# Antibody Fv design against the B12-binding domain of monomethylamine corrinoid protein 1

The target is the B12-binding domain of monomethylamine corrinoid protein 1 from Methanosarcina acetivorans.

Target sequence: TGLAITFVAEGDIHDIGHRLVTTMLGANGFDILDLGTDVLNETVVEEAAKHKGEKVLLVGSALMTTSMLGQKDLMDRLREENLRDSVKCMFGGAPVSSKWIDEIGADATAENAAEAAKVALNIMK

Starting Fv, with heavy (HC) and light (LC) chains each numbered sequentially: VH: QVQLVQSGAEVKKPGASVKVSCKASGYTFTNSLINWMRQAPGQGLEWMGWISPKDGETTYADKFQGRVTFTLDTSISTAYMELSRLRSDDTAVYYCARGFSNGPNVIINKWGQGTLVTVSS VL: DVVMTQSPLSLPVTLGQPASISCRSSQSLVDSEGDSLLHWYLQKPGQSPQLLIYLALYQLWGVPDRFSGSGSGTDFTLKISRVEAEDVGVYYCMQSLHSPHTFGQGTKLEIK

The two are predicted to dock like this:
Amino acid sequence: TGLAITFVAEGDIHDIGHRLVTTMLGANGFDILDLGTDVLNETVVEEAAKHKGEKVLLVGSALMTTSMLGQKDLMDRLREENLRDSVKCMFGGAPVSSKWIDEIGADATAENAAEAAKVALNIMK
Amino acid sequence: QVQLVQSGAEVKKPGASVKVSCKASGYTFTNSLINWMRQAPGQGLEWMGWISPKDGETTYADKFQGRVTFTLDTSISTAYMELSRLRSDDTAVYYCARGFSNGPNVIINKWGQGTLVTVSS
Amino acid sequence: DVVMTQSPLSLPVTLGQPASISCRSSQSLVDSEGDSLLHWYLQKPGQSPQLLIYLALYQLWGVPDRFSGSGSGTDFTLKISRVEAEDVGVYYCMQSLHSPHTFGQGTKLEIK
């Protein structure tokens, strides 16, 4: 397992799926740092940096296309700060696809909260 | 892996106190509640309360209020349950457990191995 | 205190046959987000309890697919589609919405 840092993207206040994903990760043994909704990419990067050297999973969700586009910015910022290899990155939400994940260079996506927990456990091995 | 390792079995006389330890590992000790439960021989499970390692806040089930105290030593990631004025019906296996909470969702997902406390005259 | 009532209390089952355990709560277990804070545990002989189903519906990772949970509010069911020898033990439902948190009486599942 490891530390899961969970958040909903900047500009997005919807947290229904986010809360369930966070709960499922915690129930399945992850240590949780829940940043909530409308989270700035800068805040996510700062938190990732604090935990460099630990097993860290970033779990981001977006319900709107505009907030999904910020996921690319987050990946770019992680690379700029030499943090990309320090973390695993999983993104979800209605507009998020496997093609998008590949495009931005993230690690995984899942279609629902239960699958997200299974995927997270697998990629954090 | 999340692990909770408890202290060994105890034999006590009525009127004494017992203190059970619970050492946590595999997660950030301050991120989850420590719950305490007990199970009398051949009986079901009973929740005794919880303590938050983040701020030391406690909740005790009314049945145990005034007899039970939960404490912490965060430097060694260890929680303690002390039960005083023991009676023979306090004979039970005592468990600590990790309680994950996220807003209103509280889930007890990992239990220690249990500590048998026998109270006999 | 919220009373959790399980039925049956003793459940002899033939290997490979289905099993069903009912749990009823004296009060609603639905939280503000619409989830029922009802969880199922198995205590195998000589072991501490282990979580099987959380929030009434969801299997913990690693729990076999033959275990399923259903229900909402006050009326909950744990089903085992095909009982195996390793499923022997005492099953407890537990609510975590109301203080104090309370357990059902337990259902002892045995192979017969």
């Amino acid at each position: 397992t490891g530390l899961a840092i969970t958040f909903v993207a900047e500009g997005d206040i919807h947290d229904i799926g986010h809360r369930l994903v966070t709960t499922m990760l915690g129930a399945n043994g992850f240590d949780i740092l829940d940043l909530g909704t409308d989270v700035l990419n800068e805040t996510v990067v700062e938190e990732a940096a604090k935990h460099k050297g630990e097993k860290v999973l970033l779990v981001g969700s977006a319900l709107m296309t505009t907030s999904m586009l910020g996921q690319k910015d987050l990946m770019d910022r992680l690379r700029e700060e030499n943090l990309r290899d320090s973390v695993k990155c999983m993104f979800g939400g209605a507009p998020v696809s496997s093609k998008w994940i590949d495009e931005i260079g993230a690690d995984a996506t899942a279609e629902n909260a239960a699958e997200a927990a299974k995927v997270a456990l697998n990629i954090m091995k | 892996q999340v692990q909770l390792v408890q202290s060994g079995a105890e034999v006590k006389k009525p009127g004494a106190s017992v203190k059970v330890s619970c050492k946590a590992s595999g997660y950030t000790f301050t991120n989850s509640l420590i719950n305490w439960m007990r199970q009398a021989p051949g009986q079901g499970l009973e929740w005794m309360g919880w303590i938050s390692p983040k701020d030391g806040e406690t909740t005790y089930a009314d049945k145990f209020q005034g007899r039970v105290t939960f404490t912490l030593d965060t430097s060694i990631s260890t929680a303690y349950m002390e039960l005083s004025r023991l009676r023979s019906d306090d004979t039970a296996v005592y468990y600590c457990a990790r309680g994950f909470s996220n807003g209103p969702n509280v889930i007890i997902n990992k239990w220690g191995q249990g500590t048998l406390v026998t109270v006999s005259s | 205190d919220v009373v959790m009532t399980q039925s049956p209390l003793s459940l002899p089952v033939t290997l490979g046959q289905p099993a069903s355990i009912s749990c009823r709560s004296s009060q609603s277990l639905v939280d503000s987000e619409g989830d029922s804070l009802l969880h199922w545990y198995l205590q195998k002989p000589g072991q501490s309890p282990q979580l099987l189903i959380y929030l009434a519906l969801y299997q913990l990772w690693g729990v076999p697919d033959r275990f399923s949970g259903s229900g909402s509010g006050t009326d909950f069911t744990l089903k085992i589609s095909r009982v195996e020898a390793e499923d022997v033990g005492v099953y407890y439902c537990m609510q975590s919405l109301h203080s104090p948190h309370t357990f059902g009486q337990g259902t002892k599942l045995e192979i017969k």

All structures and outcomes here are computed predictions, with no affinity measurements behind them.

## Variant 1: HC N31L, S52N and N102Q

In the starting design, HC Asn31 rests against target Asp31 and hydrogen-bonds to it. HC Asn102 bonds to the backbone of target Arg19, while HC Ser52 has no lasting target contact.

The three mutations together are predicted to be beneficial, and this variant becomes the incumbent. HC Leu31 keeps the packing without the hydrogen bond, and HC Asn52 stays off the target. HC Gln102 lies against target Thr22 and bonds to target Asp34. Its longer reach may help, but no single mutation can take the credit.

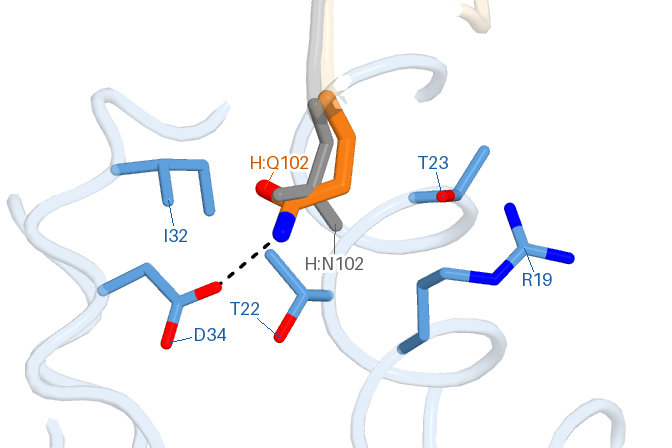
HC N102Q, with the old side chain in gray, the new one in orange, and target Arg19, Thr22, Thr23, Ile32 and Asp34 in blue. The close-ups each come from a single predicted structure, whose polar contacts are dashed; some don't hold up in repeat predictions, and the text doesn't count them.

## Variant 2: HC L31I, Q102P and I108L

These mutations replace HC Leu31, which touches target Asp31, and HC Gln102, which meets target Thr22 and Asp34. HC Ile108, in CDR-H3, has no steady partner on the target.

The variant scores far below the incumbent. No reliable pose emerges, so contacts cannot explain the loss. Altered side-chain branching and a backbone-constraining proline might together disturb the loops.

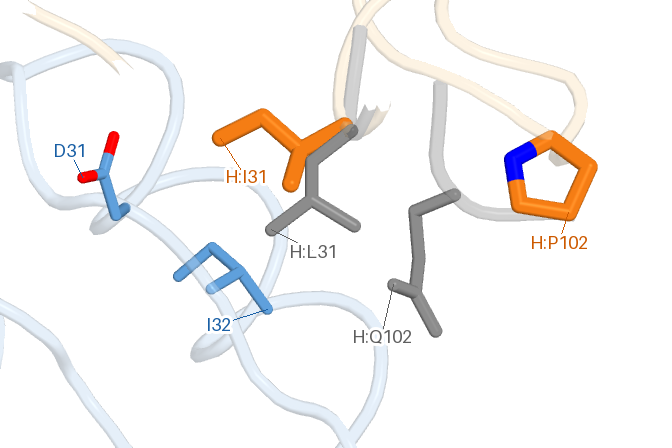
HC Q102P and L31I near target Asp31 and Ile32, with the old binder overlaid on the new pose.

## Variant 3: HC Q102P

Proline alone now replaces HC Gln102, removing the amide that bonds to target Asp34.

The mutation is predicted to be neutral and is not kept. HC Pro102 only grazes target Arg19, Thr22, Thr23 and Asp34, and LC Glu33 loses its salt bridge to target Arg19. The glutamine's contacts appear dispensable, and proline alone does not account for variant 2.

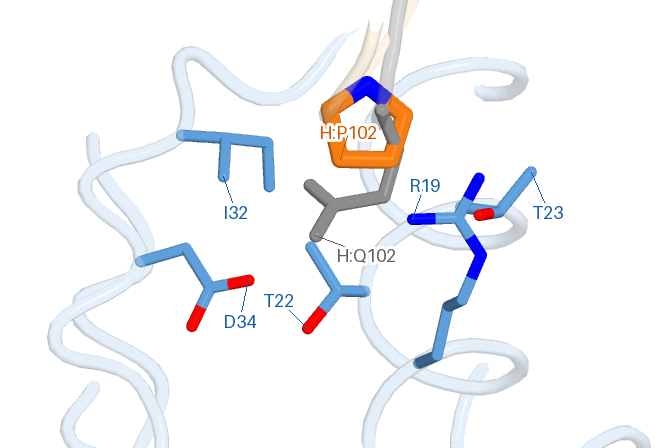
HC Q102P beside target Arg19, Thr22, Thr23 and Asp34.

## Variant 4: HC V106I

HC Val106 sits in CDR-H3 without consistently touching the target, and isoleucine adds one carbon.

The variant ranks level with the incumbent, which stays. HC Ile106 also makes no steady contact, which probably explains the indifference, although some contacts elsewhere lapse, including that of HC Phe100 with target Thr22.

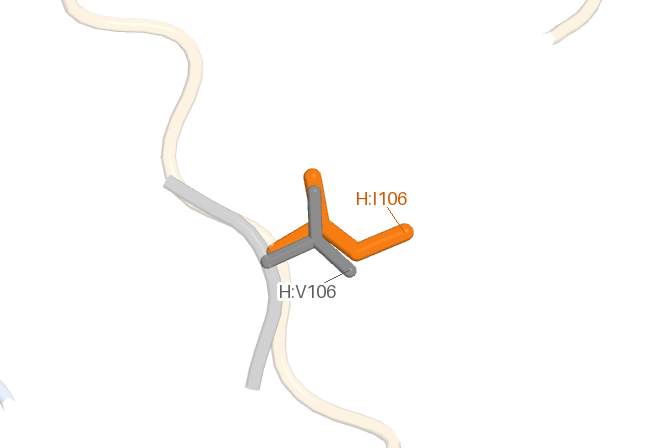
HC V106I, with no target residue near enough to be drawn.

## Variant 5: HC T28R and Q102P, LC H98Q

HC Thr28, in CDR-H1, hydrogen-bonds to target Asp31 through both backbone and side chain. HC Gln102 meets target Thr22 and Asp34, and LC His98, in CDR-L3, has no stable target contact.

The combination is expected to hurt and is dropped. HC Arg28 keeps the backbone bond, adds a hydrogen bond to target His51 and forms a salt bridge with target Glu54. HC Pro102 merely brushes target Thr23, and LC Gln98 stays clear. These contacts do not explain the loss, but they show that new polar pairs need not improve a design.

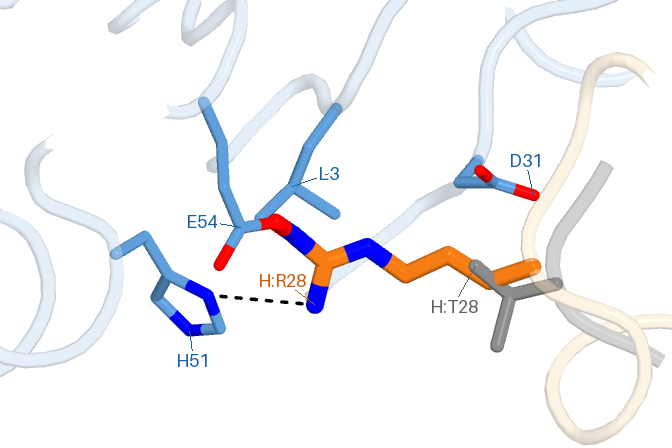
HC T28R with target Leu3, Asp31, His51 and Glu54.

## Variant 6: HC L31R and Q102L

A charged residue replaces HC Leu31 against target Asp31, and a nonpolar one replaces HC Gln102 beside target Thr22 and Asp34.

Predicted affinity rises slightly, and both mutations are carried forward. HC Arg31 forms a salt bridge with target Asp31, while HC Leu102 lies against target Arg19, Thr22 and Asp34. Either the charge pairing or the packing could supply the small gain.

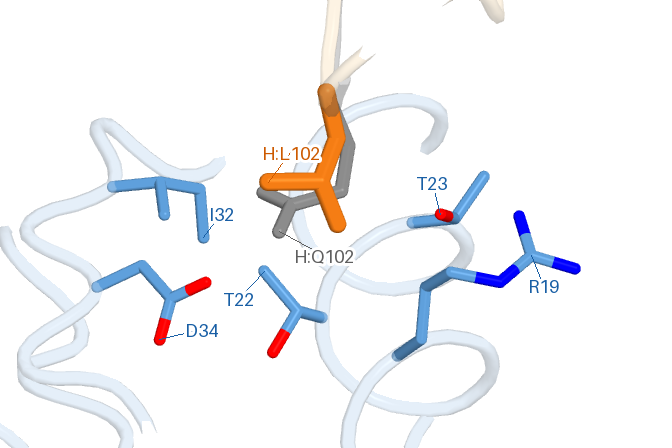
HC Q102L among target Arg19, Thr22, Thr23 and Asp34.

## Variant 7: HC I107P and N109H, LC D35N

HC Ile107 and Asn109, both in CDR-H3, rest on Ala27 in a target helix, and the asparagine also bonds to that residue's backbone. LC Asp35 has no steady target contact at this stage.

The variant ranks worse and is set aside. The pose shifts: HC Pro107 moves to target Thr23, HC His109 disengages, and LC Asn35 skims target Arg19 and Leu20. HC Arg98 loses its bonds to the backbone of target Gly26 and Phe30. Disrupted backbone recognition is a plausible cause, though the mutations are not tested separately.

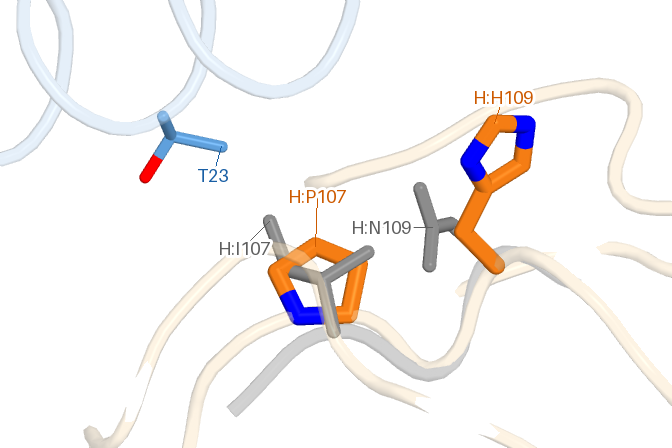
HC N109H and I107P near target Thr23, with the old binder superimposed on the new pose.

## Variant 8: HC R31M

HC Arg31, the salt-bridge partner of target Asp31, gives way to a flexible, uncharged side chain.

The variant scores slightly above the incumbent and replaces it. HC Met31 packs against target Asp31, and HC Arg98 gains contact with target Gly29. The salt bridge seems unnecessary, perhaps because stripping water from the two charges offsets their attraction.

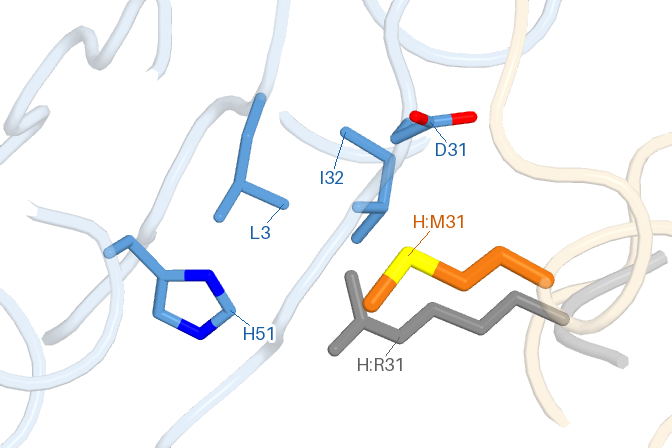
HC R31M beside target Leu3, Asp31, Ile32 and His51.

## Variant 9: HC Y27R and I107L, LC L60T

HC Tyr27 has only a glancing contact with target Asp31. HC Ile107 sits on target Ala27, and LC Leu60, in CDR-L2, sits on target Asn28.

This set is predicted to be deleterious, so the incumbent stands. HC Arg27 forms a salt bridge with target Glu54 and HC Leu107 retains target Ala27, but LC Thr60 hardly reaches target Asn28. HC Thr28 also loses its backbone bond to target Asp31. Thinner packing and a disturbed CDR-H1 may outweigh the new charge pair.

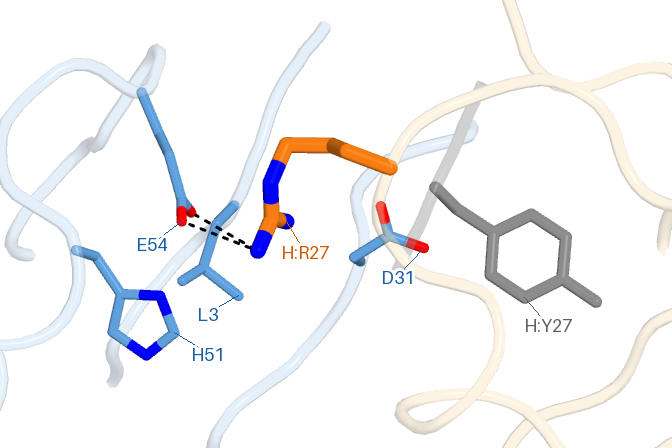
HC Y27R with target Leu3, Asp31, His51 and Glu54, the old binder being overlaid on the new pose.

## Variant 10: HC M31L and L102Q, LC L37W

HC Met31, against target Asp31, and HC Leu102, now against target Arg19 and Thr22, return to their variant 1 identities. LC Leu37, in CDR-L1, has no lasting target contact.

Predicted affinity rises, making this the incumbent. HC Leu31 keeps the packing, HC Gln102 now bonds to target Thr23, and LC Trp37 lightly touches target Arg19 and Thr23. HC Arg98 moves its bond from the backbone of target Gly26 to that of Gly29 and forms a salt bridge with target Asp31, while HC Asn109 picks up target Gly26.

Only LC L37W separates this design from variant 1, so the successive comparisons point to the tryptophan. Given its faint contacts, it may act by shaping the neighboring loops.

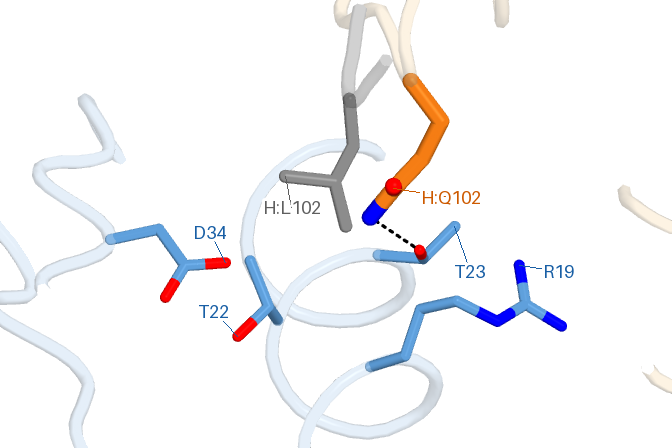
HC L102Q beside target Arg19, Thr22, Thr23 and Asp34.

## Variant 11: HC F100M and I107R

HC Phe100 covers target Thr22, Thr23, Gly26 and Ile32, and HC Ile107 covers the adjoining target Ala27.

Predicted affinity falls sharply, and neither mutation is kept. The pose is too uncertain to assign contacts. Removing a ring while bringing a charge to this uncharged patch probably spoils the fit, but either mutation could dominate.

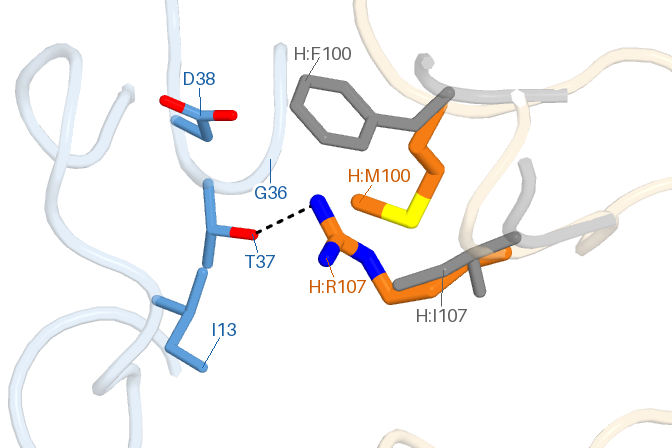
HC F100M and I107R with target Ile13, Gly36, Thr37 and Asp38, the old binder being superimposed on the new pose.

## Variant 12: HC L31R and V106I

HC Leu31 lies against target Asp31, whereas HC Val106 still has no steady target partner.

The pair is predicted to be neutral and is not adopted. HC Arg31 forms salt bridges with target Asp31 and Glu54, bonds to target His51 and touches target Leu3, while HC Ile106 remains uninvolved. As variant 8 suggests, charge pairing from HC position 31 seems to bring no net advantage.

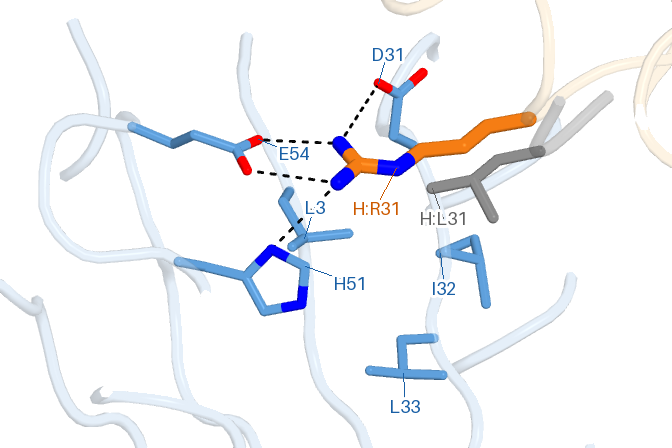
HC L31R among target Leu3, Asp31, His51 and Glu54.

## Variant 13: HC T28R, LC W61V

HC Thr28 hydrogen-bonds to target Asp31. LC Trp61, in CDR-L2, leans on target Leu121 and bonds through its own backbone to target Asn28.

Predicted affinity is about unchanged, and the incumbent remains. HC Arg28 again reaches target His51 and Glu54, and LC Val61 packs against target Asn28, Ala117, Lys118 and Leu121. Both positions keep their backbone bonds, which may be why such different side chains are tolerated, although opposing effects could cancel.

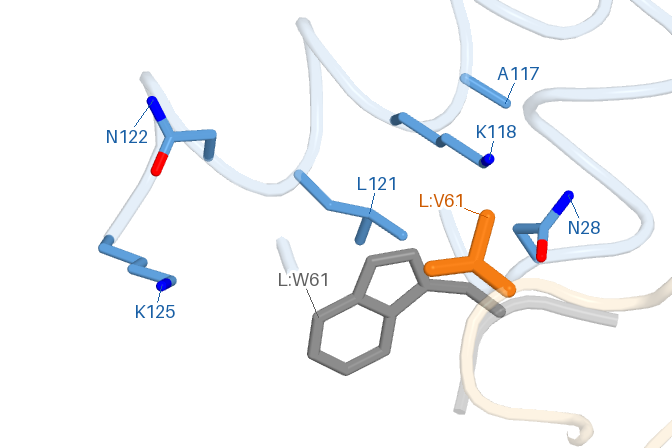
LC W61V near target Asn28, Ala117, Lys118 and Leu121.

## Variant 14: HC F100H

A smaller, more polar ring replaces HC Phe100 over target Thr22, Thr23, Gly26 and Ile32.

The variant scores about level with the incumbent and is not kept. HC His100 still covers target Thr23, Gly26 and Ile32, although HC Gln102 loses its bond to target Thr23. A flat ring may matter more here than strong hydrophobicity, but methionine is never tested alone.

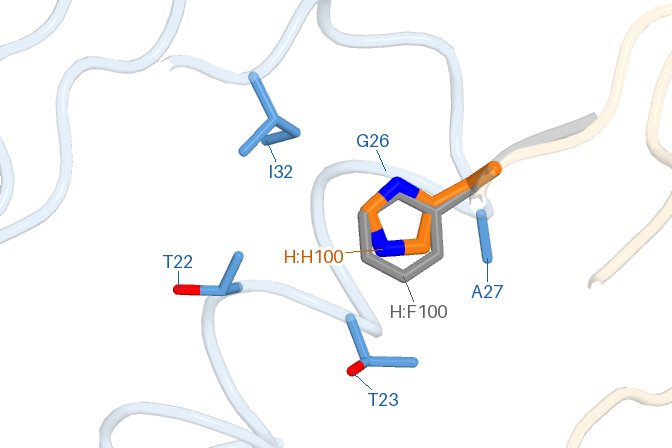
HC F100H with target Thr22, Thr23, Gly26, Ala27 and Ile32.

## Final design: HC N31L, S52N and N102Q, LC L37W

Variant 10 is the best overall. It ranks far better than the starting design, and its interface is modelled with confidence.

Final sequence: VH: QVQLVQSGAEVKKPGASVKVSCKASGYTFTLSLINWMRQAPGQGLEWMGWINPKDGETTYADKFQGRVTFTLDTSISTAYMELSRLRSDDTAVYYCARGFSQGPNVIINKWGQGTLVTVSS VL: DVVMTQSPLSLPVTLGQPASISCRSSQSLVDSEGDSWLHWYLQKPGQSPQLLIYLALYQLWGVPDRFSGSGSGTDFTLKISRVEAEDVGVYYCMQSLHSPHTFGQGTKLEIK

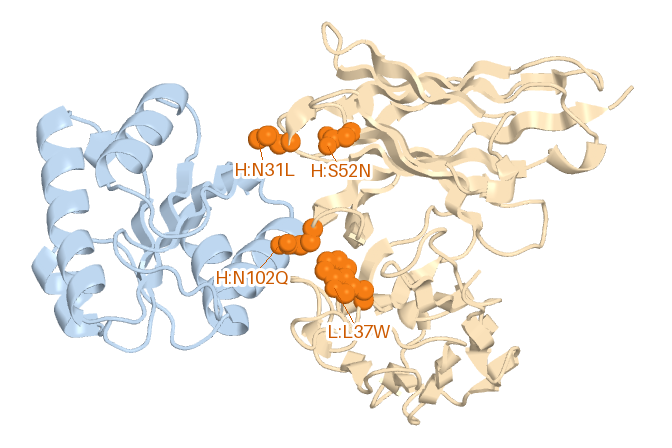
The final complex, with the target in pale blue, the binder in pale orange and side chains that differ from the start as orange spheres.

The predictions favor a binder that covers the target helix from Arg19 to Asn28 and the loop and strand that follow. In CDR-H3, they favor a ring at HC 100 and an aliphatic side chain at HC 107, with HC Arg98 and Asn109 bonding to the target backbone. HC 102 is permissive, accepting glutamine, leucine or proline. At target Asp31, the backbone bond from HC 28 and leucine or methionine at HC 31 appear sufficient.

On the light chain, the favored design has LC Trp37, with acidic LC Asp31 and Asp35 pairing with target Arg19. LC Tyr54 and Tyr58, neither of them varied, cover target Met24, while LC Leu60 and the backbone of LC 61 hold target Asn28.

The predictions give no clear reward for CDR-H1 arginines that reach target Glu54. They disfavor combinations that put charge or proline at HC 107 while replacing HC Phe100 or Asn109, or that thin the packing at LC 60, as well as HC L31I and I108L together with Q102P. Each of these warnings rests on mutations made together.